Substitutions in a nanobody designed against Asgard transcription factor E

The target was transcription factor E from the Asgard group, possibly a single domain of it: MSPKVDDELFLNIVRILVGDEAVTIVSLLGSKPEATDEELATKLEIKLNIVRKILYKLYDYHLAVFRRIRDKRTGWFVYFWKLNPERIGDLVNNKKRAVLHKLKERLDYEKEHVFYQCLNGCPRFTFEDAMEISFNCPKCSTALENISNESIIEILEFNVEILEHDLK

The starting nanobody, numbered sequentially like the target: EVQLVESGGGLVQAGGSLRLFCAASGFTFSDYDIAWLRQAPGKRREWVALIDTGGSTYYADSVKDRFTISRDNAKNTVSLQMNSLKPEDTAIYFCARLQNILLDLWGQGTQVTVSS

In silico complex, binder last:
């Protein structure tokens, strides 16, 4: 799997769990060793209170962590945020396992059925469904003919193989 | 229909160069991440290069700095420039379309043979 795939999976999970603005924050934060909430807010032109809300939600999911330093002159804390790489890796791998499971189910389905399709590119049917419509396409009325799904099986097998290798 | 067609393969001596092309029919490349794969005799298909919708490029370690993937969205084509070719690069090269992280379409492939 390319590094691009892992990043896309992570960002999709962040979008689902926290939202679109979180994806922007995470992308910037992942490009740096760490950043303050003020740096993120300024760079992204997002209100500071929104950035803080998102950072603490990421923290609750264990996707981000912080360290803090007390400014002795003012007594206030400065928070330095970063992504949590171990938790991110676990989350991405769990998503990959879910995708792999679905791919294997689809692969079994393709191997267990024979398919029919008209020559005009309408949807394909299993043999059983084609029998019920007397091998006539309901959309274009031309005959349904046996069609190979070998190319689909090869693509699914490739995707399964790549994910299995990546997860080992 | 929806398909990918690769071209530009051939026989070349080690150290030489080739440029592969991929044309799409039935869809627009600009909406998809596009990859090149290859399959050597007796081996499984492997990733070679990827270009995303934003134009960022990614390469397998074995081809990094020798191969360059590029896209021309206006012409609806993707190309792979292959320099400093080695006998190990001998393979059938496939253009592939990705939906998110999964490959959902590839072409028939074009043969590249690198002789010593």
């Amino acid at each position: 799997m390319s590094p691009k795939v892992d990043d896309e999976l992570f960002l999709n999970i962040v979008r689902i769990l926290v939202g679109d603005e979180a994806v922007t924050i995470v992308s910037l934060l992942g490009s740096k060793p760490e950043a303050t909430d003020e740096e993120l807010a300024t760079k992204l032109e997002i209100k500071l209170n929104i950035v803080r809300k998102i950072l603490y939600k990421l923290y609750d999911y264990h996707l981000a962590v912080f360290r803090r330093i007390r400014d002795k002159r003012t007594g206030w804390f400065v928070y330095f945020w970063k992504l949590n790489p171990e938790r991110i890796g676990d989350l991405v791998n769990n998503k990959k396992r879910a995708v792999l499971h679905k791919l294997k189910e689809r692969l079994d389905y393709e191997k267990e059925h024979v398919f029919y399709q008209c020559l005009n590119g309408c949807p394909r049917f299993t043999f059983e469904d084609a029998m019920e419509i007397s091998f006539n396409c309901p959309k274009c009325s031309t005959a349904l003919e046996n069609i190979s799904n070998e190319s689909i099986i090869e693509i699914l097998e490739f995707n399964v193989e790549i994910l299995e290798h990546d997860l080992k | 229909e929806v398909q990918l067609v690769e071209s530009g393969g051939g026989l070349v001596q080690a150290g030489g160069s080739l440029r592969l092309f991929c044309a799409a029919s039935g869809f627009t490349f600009s909406d998809y991440d596009i990859a090149w794969l290859r399959q050597a005799p007796g081996k499984r298909r492997e990733w070679v290069a990827l270009i995303d919708t934003g134009g960022s490029t990614y390469y397998a370690d074995s081809v990094k700095d020798r191969f360059t993937i590029s896209r021309d969205n206006a012409k609806n084509t993707v190309s792979l420039q292959m320099n400093s070719l080695k006998p190990e690069d001998t393979a059938i090269y496939f253009c592939a379309r990705l939906q998110n992280i999964l490959l959902d379409l590839w072409g028939q492939g074009t043969q590249v043979t690198v002789s010593s």

All structures and binding effects described here were computed, and none was measured.

The first candidate carried I101L + L105V in CDR3. Binder I101 had packed against target V5 and L9, while L105 only grazed target I155. The pair was predicted to bind more weakly, so the starting design remained the reference. L101 kept both contacts and added target E8, and V105 stayed peripheral. Leucine's different branching may have suited the patch less well, but the contacts offered no clear explanation.

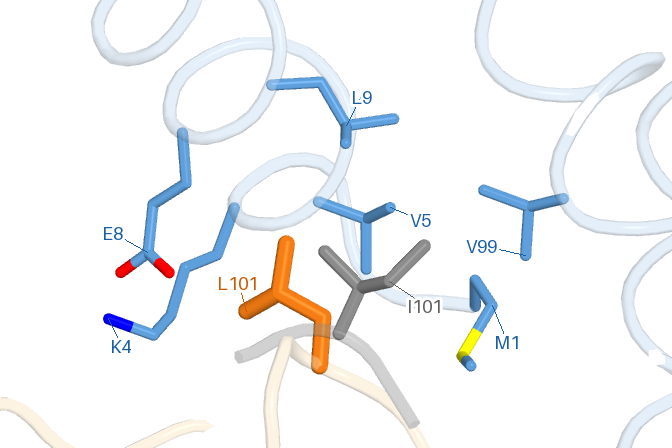
I101L near target V5, E8 and L9, with the old side chain gray, the new one orange and target residues blue. Only one of the repeated predictions is pictured each time, with dashes for its possible hydrogen bonds; some don't hold up in repeat predictions, and the text doesn't count them.

L102S + L103I changed the next two loop positions. Binder L102 had rested on target V99, L103 and N159, while binder L103 lay against target F158 and made a backbone hydrogen bond to N159. This candidate was a far poorer predicted binder and could not be placed reliably on the target. Serine probably gave up hydrophobic packing, and the beta-branched isoleucine may have disturbed the backbone.

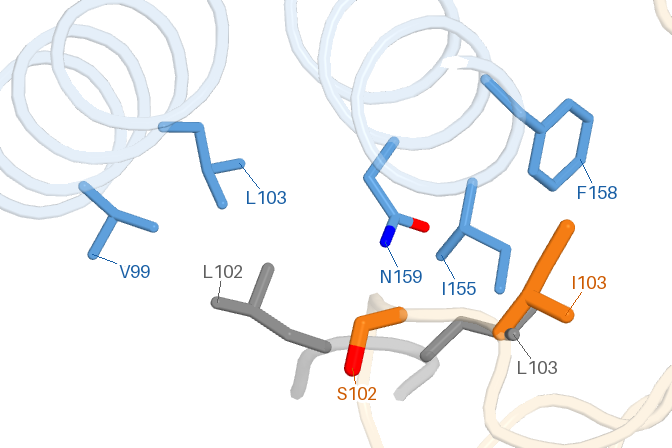
L102S + L103I with target V99, L103, F158 and N159.

L102Y + L103N replaced the same two leucines, the first touching target V99, L103 and N159 and the second F158 and N159. The modelled interface deteriorated sharply, leaving no trustworthy binding geometry. Tyrosine may have been too bulky for its site, or asparagine too small and polar to cover the F158 ring.

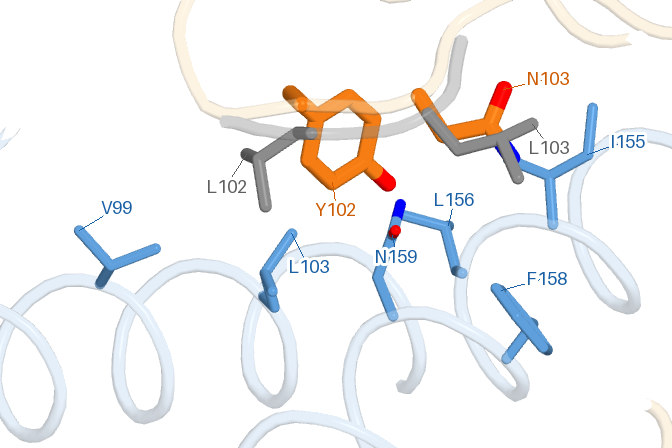
L102Y + L103N laid onto the reference pose, near target V99, L103, F158 and N159.

In L103R + L105D, charges replaced the binder leucine on target F158 and the one at the edge of target I155. The combination was expected to hurt badly, and its position on the target was uncertain. Charged groups are costly to strip of water, which plausibly counted against them on this largely nonpolar stretch of helix.

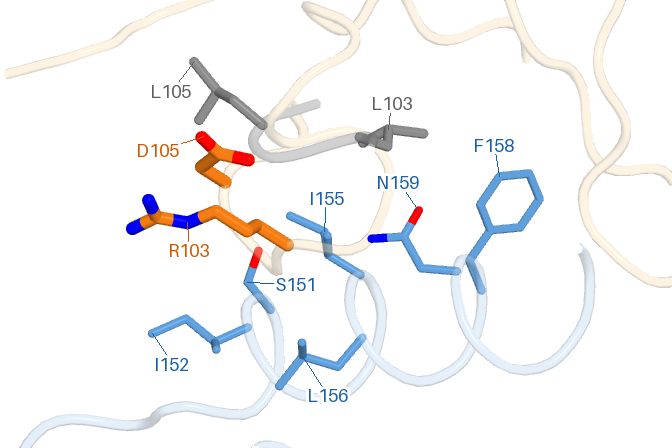
L103R + L105D laid onto the reference pose, beside target I155, F158 and N159.

D33S + L105W paired a CDR1 substitution with one in CDR3. Binder D33 had sat close to the like charge of target E8, and L105 had hardly reached target I155. The candidate was predicted to bind worse. S33 only brushed E8, but binder D52 now lay near that glutamate, so the repulsion may simply have moved. Despite its size, W105 made no more of I155 than leucine had.

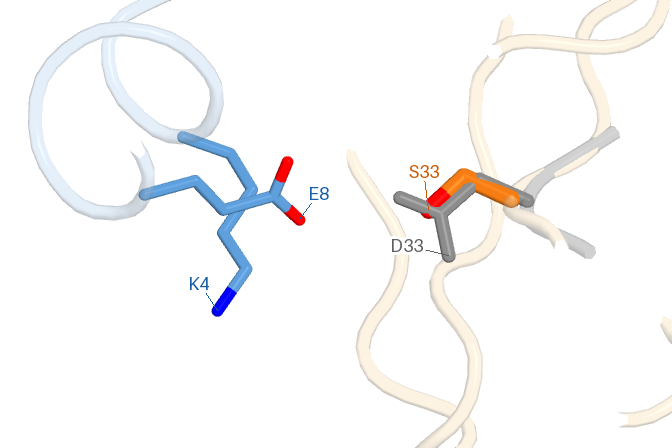
D33S with target K4 and E8.

D33N + L50F swapped the aspartate near target E8 for its neutral amide and enlarged a CDR2 leucine that had skimmed target K4. It proved a poorer predicted binder, without a dependable placement. Since target K4 was also nearby, the charge on D33 may have been useful as well as repulsive, though crowding by phenylalanine was another possibility.

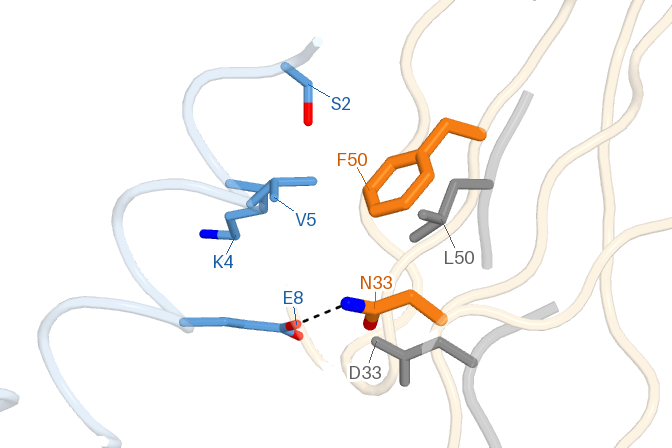
L50F + D33N near target S2, K4, V5 and E8.

Next came I101M + L103Y, replacing the isoleucine on target V5 and L9 and the binder leucine on target F158. The modelled interface improved, and this candidate became the reference. M101 retained both partners. Y103 preserved the backbone hydrogen bond to N159 and packed against target F158, N159 and I162. Elsewhere, binder D33 came against target K4 and framework W47 against target M1. The aromatic ring's wider coverage of the helix was a likely contributor, although the two substitutions had arrived together.

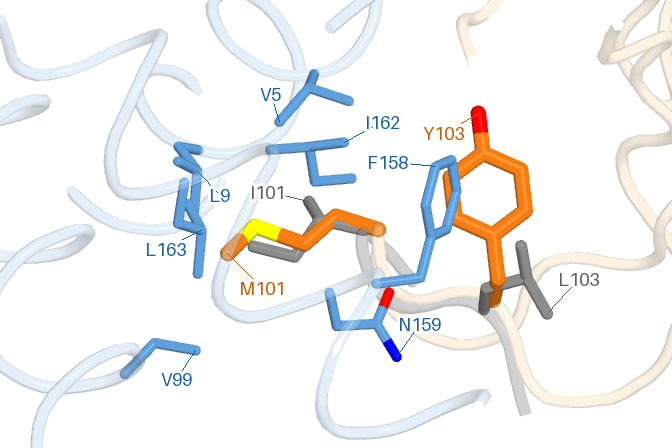
I101M + L103Y with target V5, L9, F158, N159 and I162.

Y103W + D104R enlarged the binder ring lying on target F158, N159 and I162 and reversed the charge of its neighbor, which had only marginal contact with target I155. Predicted binding was much weaker, and no convincing complex emerged. The indole may have been too wide for the site, or the arginine may have unsettled the loop.

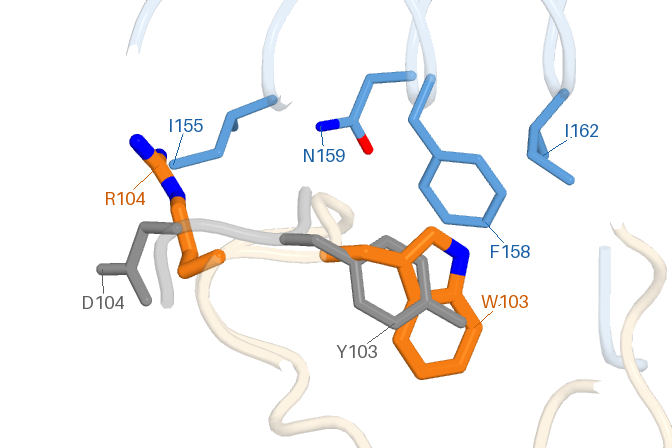
Y103W + D104R beside target I155, F158, N159 and I162.

Y58W + L102H altered both ends of the interface. In the reference, Y58 of CDR2 had packed on target P3 and K4, and binder L102 on target L103 and N159. These substitutions were expected to hurt severely, and the nanobody found no well-defined position. Histidine was probably a poor stand-in for an aliphatic side chain, but the larger ring at 58 could also have been responsible.

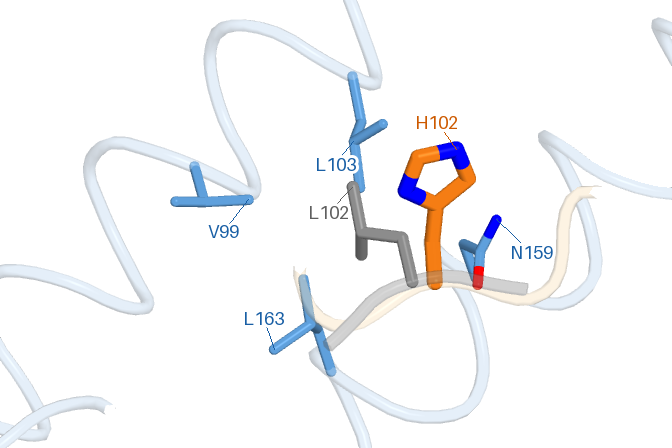
L102H laid onto the reference pose, among target V99, L103, N159 and L163.

With L50Y + Y103T, a ring was added where binder L50 had touched target S2, and one was removed from the site on target F158, N159 and I162. The candidate was predicted to bind far worse, with its placement unresolved. Threonine was presumably too short to span those three residues, and tyrosine may have crowded the target's N terminus.

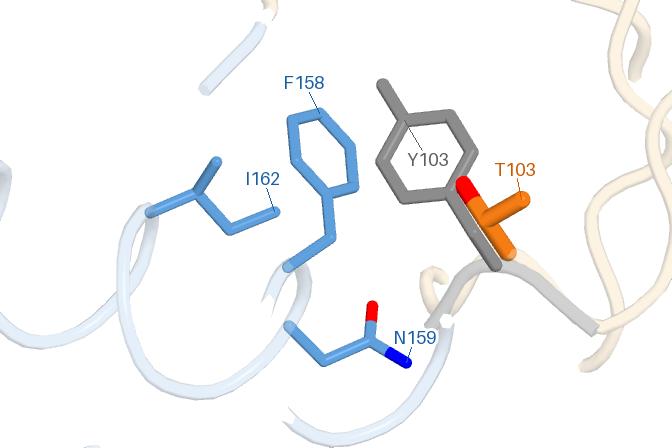
Y103T laid onto the reference pose, facing target F158, N159 and I162.

D52Q + Y103F neutralized the CDR2 aspartate that had formed a salt bridge with target K4 and took the hydroxyl off the ring on target F158, N159 and I162. The modelled interface deteriorated greatly, and no reliable arrangement was found. Phenylalanine should have been able to pack much like tyrosine, which made the lost charge pair the likelier cause, though a role for the hydroxyl could not be excluded.

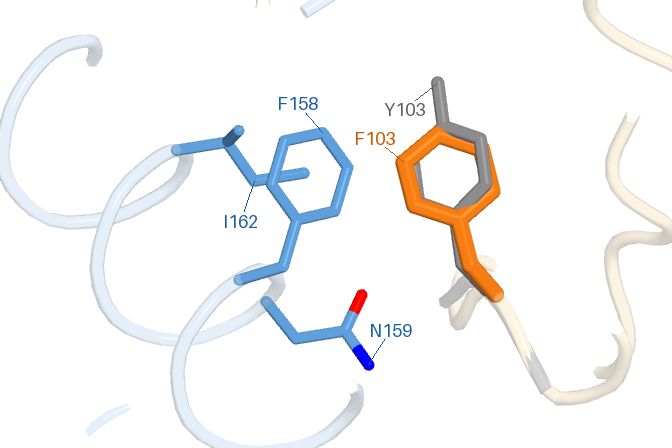
Y103F laid onto the reference pose, with target F158, N159 and I162.

L102M + Y103N replaced the binder leucine against target L103 and N159 and the tyrosine against F158, N159 and I162. The result was a much poorer predicted binder whose contacts could not be assigned with confidence. Methionine was the milder change, and asparagine had now appeared at 103 in two sharply weakened models, suggesting that a small amide served this surface badly.

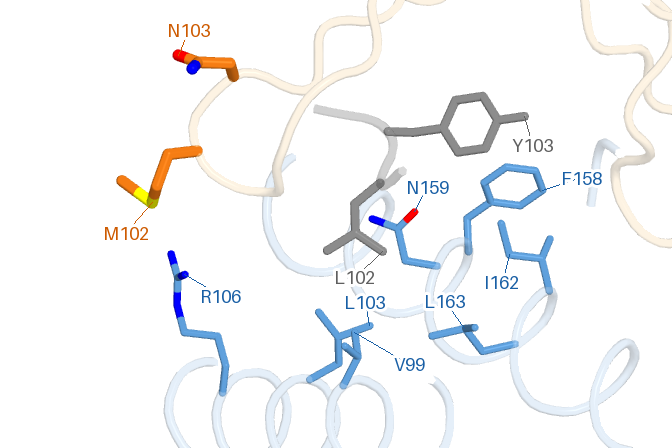
L102M + Y103N laid onto the reference pose, near target L103, F158, N159 and I162.

M101I + D104Q restored the original residue where methionine had packed on target V5 and L9, and neutralized the aspartate at the fringe of target I155. This candidate was predicted to bind more tightly and took over as the reference. I101 had the same partners as methionine, and Q104 still scarcely met I155, so the contacts did not explain the gain. A more rigid side chain at 101 or the loss of charge at 104 could have helped. Methionine, at least, was evidently dispensable.

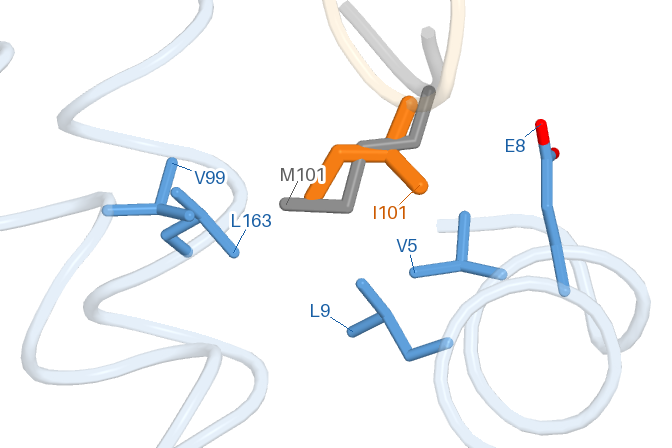
M101I with target V5, E8 and L9.

I101D + Q104D put aspartates in place of the isoleucine on target V5 and L9 and the glutamine lightly touching target I155. The pair was expected to hurt, and the reference was kept. D101 held on to V5 but lost L9 and lay near the like charge of target E8. Binder R44 also stopped packing on target E161, and W47 on M1 and S2. An acid in a hydrophobic site beside a glutamate was the obvious suspect, although the return to D104 may have contributed.

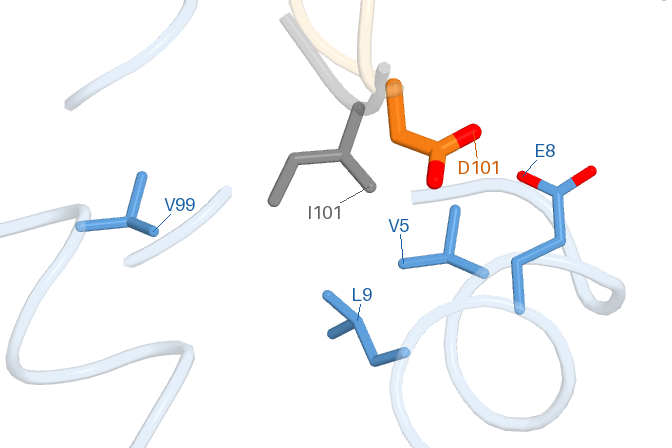
I101D near target V5, E8 and L9.

L50R + Y103P changed the binder leucine now packed against target K4 and the tyrosine that covered target F158, N159 and I162 and bonded to N159 through its backbone. It was predicted to bind far more weakly and yielded no credible placement. Arginine would have brought a positive charge next to a lysine, while proline lacked both the aromatic ring and a backbone NH and probably constrained the loop.

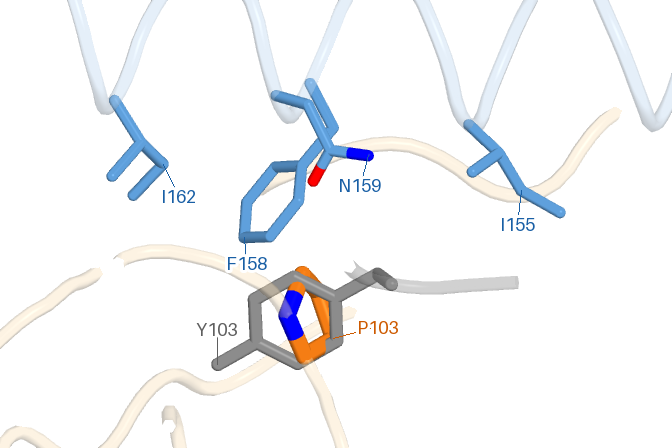
Y103P laid onto the reference pose, beside target I155, F158, N159 and I162.

The best design overall came from M101I + D104Q and differed from the start only by L103Y + D104Q. It was predicted to bind far better than the starting nanobody, with moderate confidence in the modelled interface.

Its sequence was: EVQLVESGGGLVQAGGSLRLFCAASGFTFSDYDIAWLRQAPGKRREWVALIDTGGSTYYADSVKDRFTISRDNAKNTVSLQMNSLKPEDTAIYFCARLQNILYQLWGQGTQVTVSS

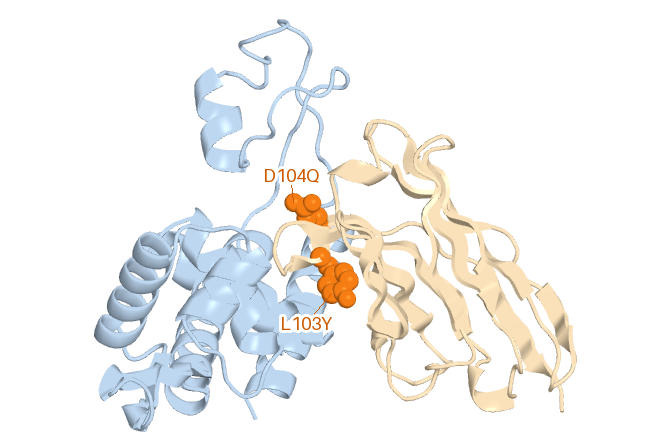
The whole final complex, with the target pale blue, the binder pale orange and the side chains that differ from the start as orange spheres.

The predictions favored a binder that covered the target's hydrophobic helical surfaces with CDR3. That meant isoleucine at 101 against target V5 and L9, leucine at 102 against target V99, L103 and N159, and tyrosine at 103 across target F158, N159 and I162, with its backbone hydrogen bond intact. Binder L37, R45 and W106, all in the framework and never varied, also packed on F158, and W106 extended to target E154 and I155. Positions 104 and 105 were peripheral, with neutral glutamine and the original leucine in the best model.

Around this core, the predictions favored complementary charges: binder D33 and D52 formed salt bridges with target K4, and binder R44 with target E161. Binder W47, L50 and Y58 packed along target M1 to K4. The changes to avoid, on these models, were an acid at 101, replacement of L102, small, charged or oversized residues at 103, bulkier residues at 50, and loss of the aspartates facing K4. Because every candidate carried two substitutions, each of these preferences remained an inference from pairs.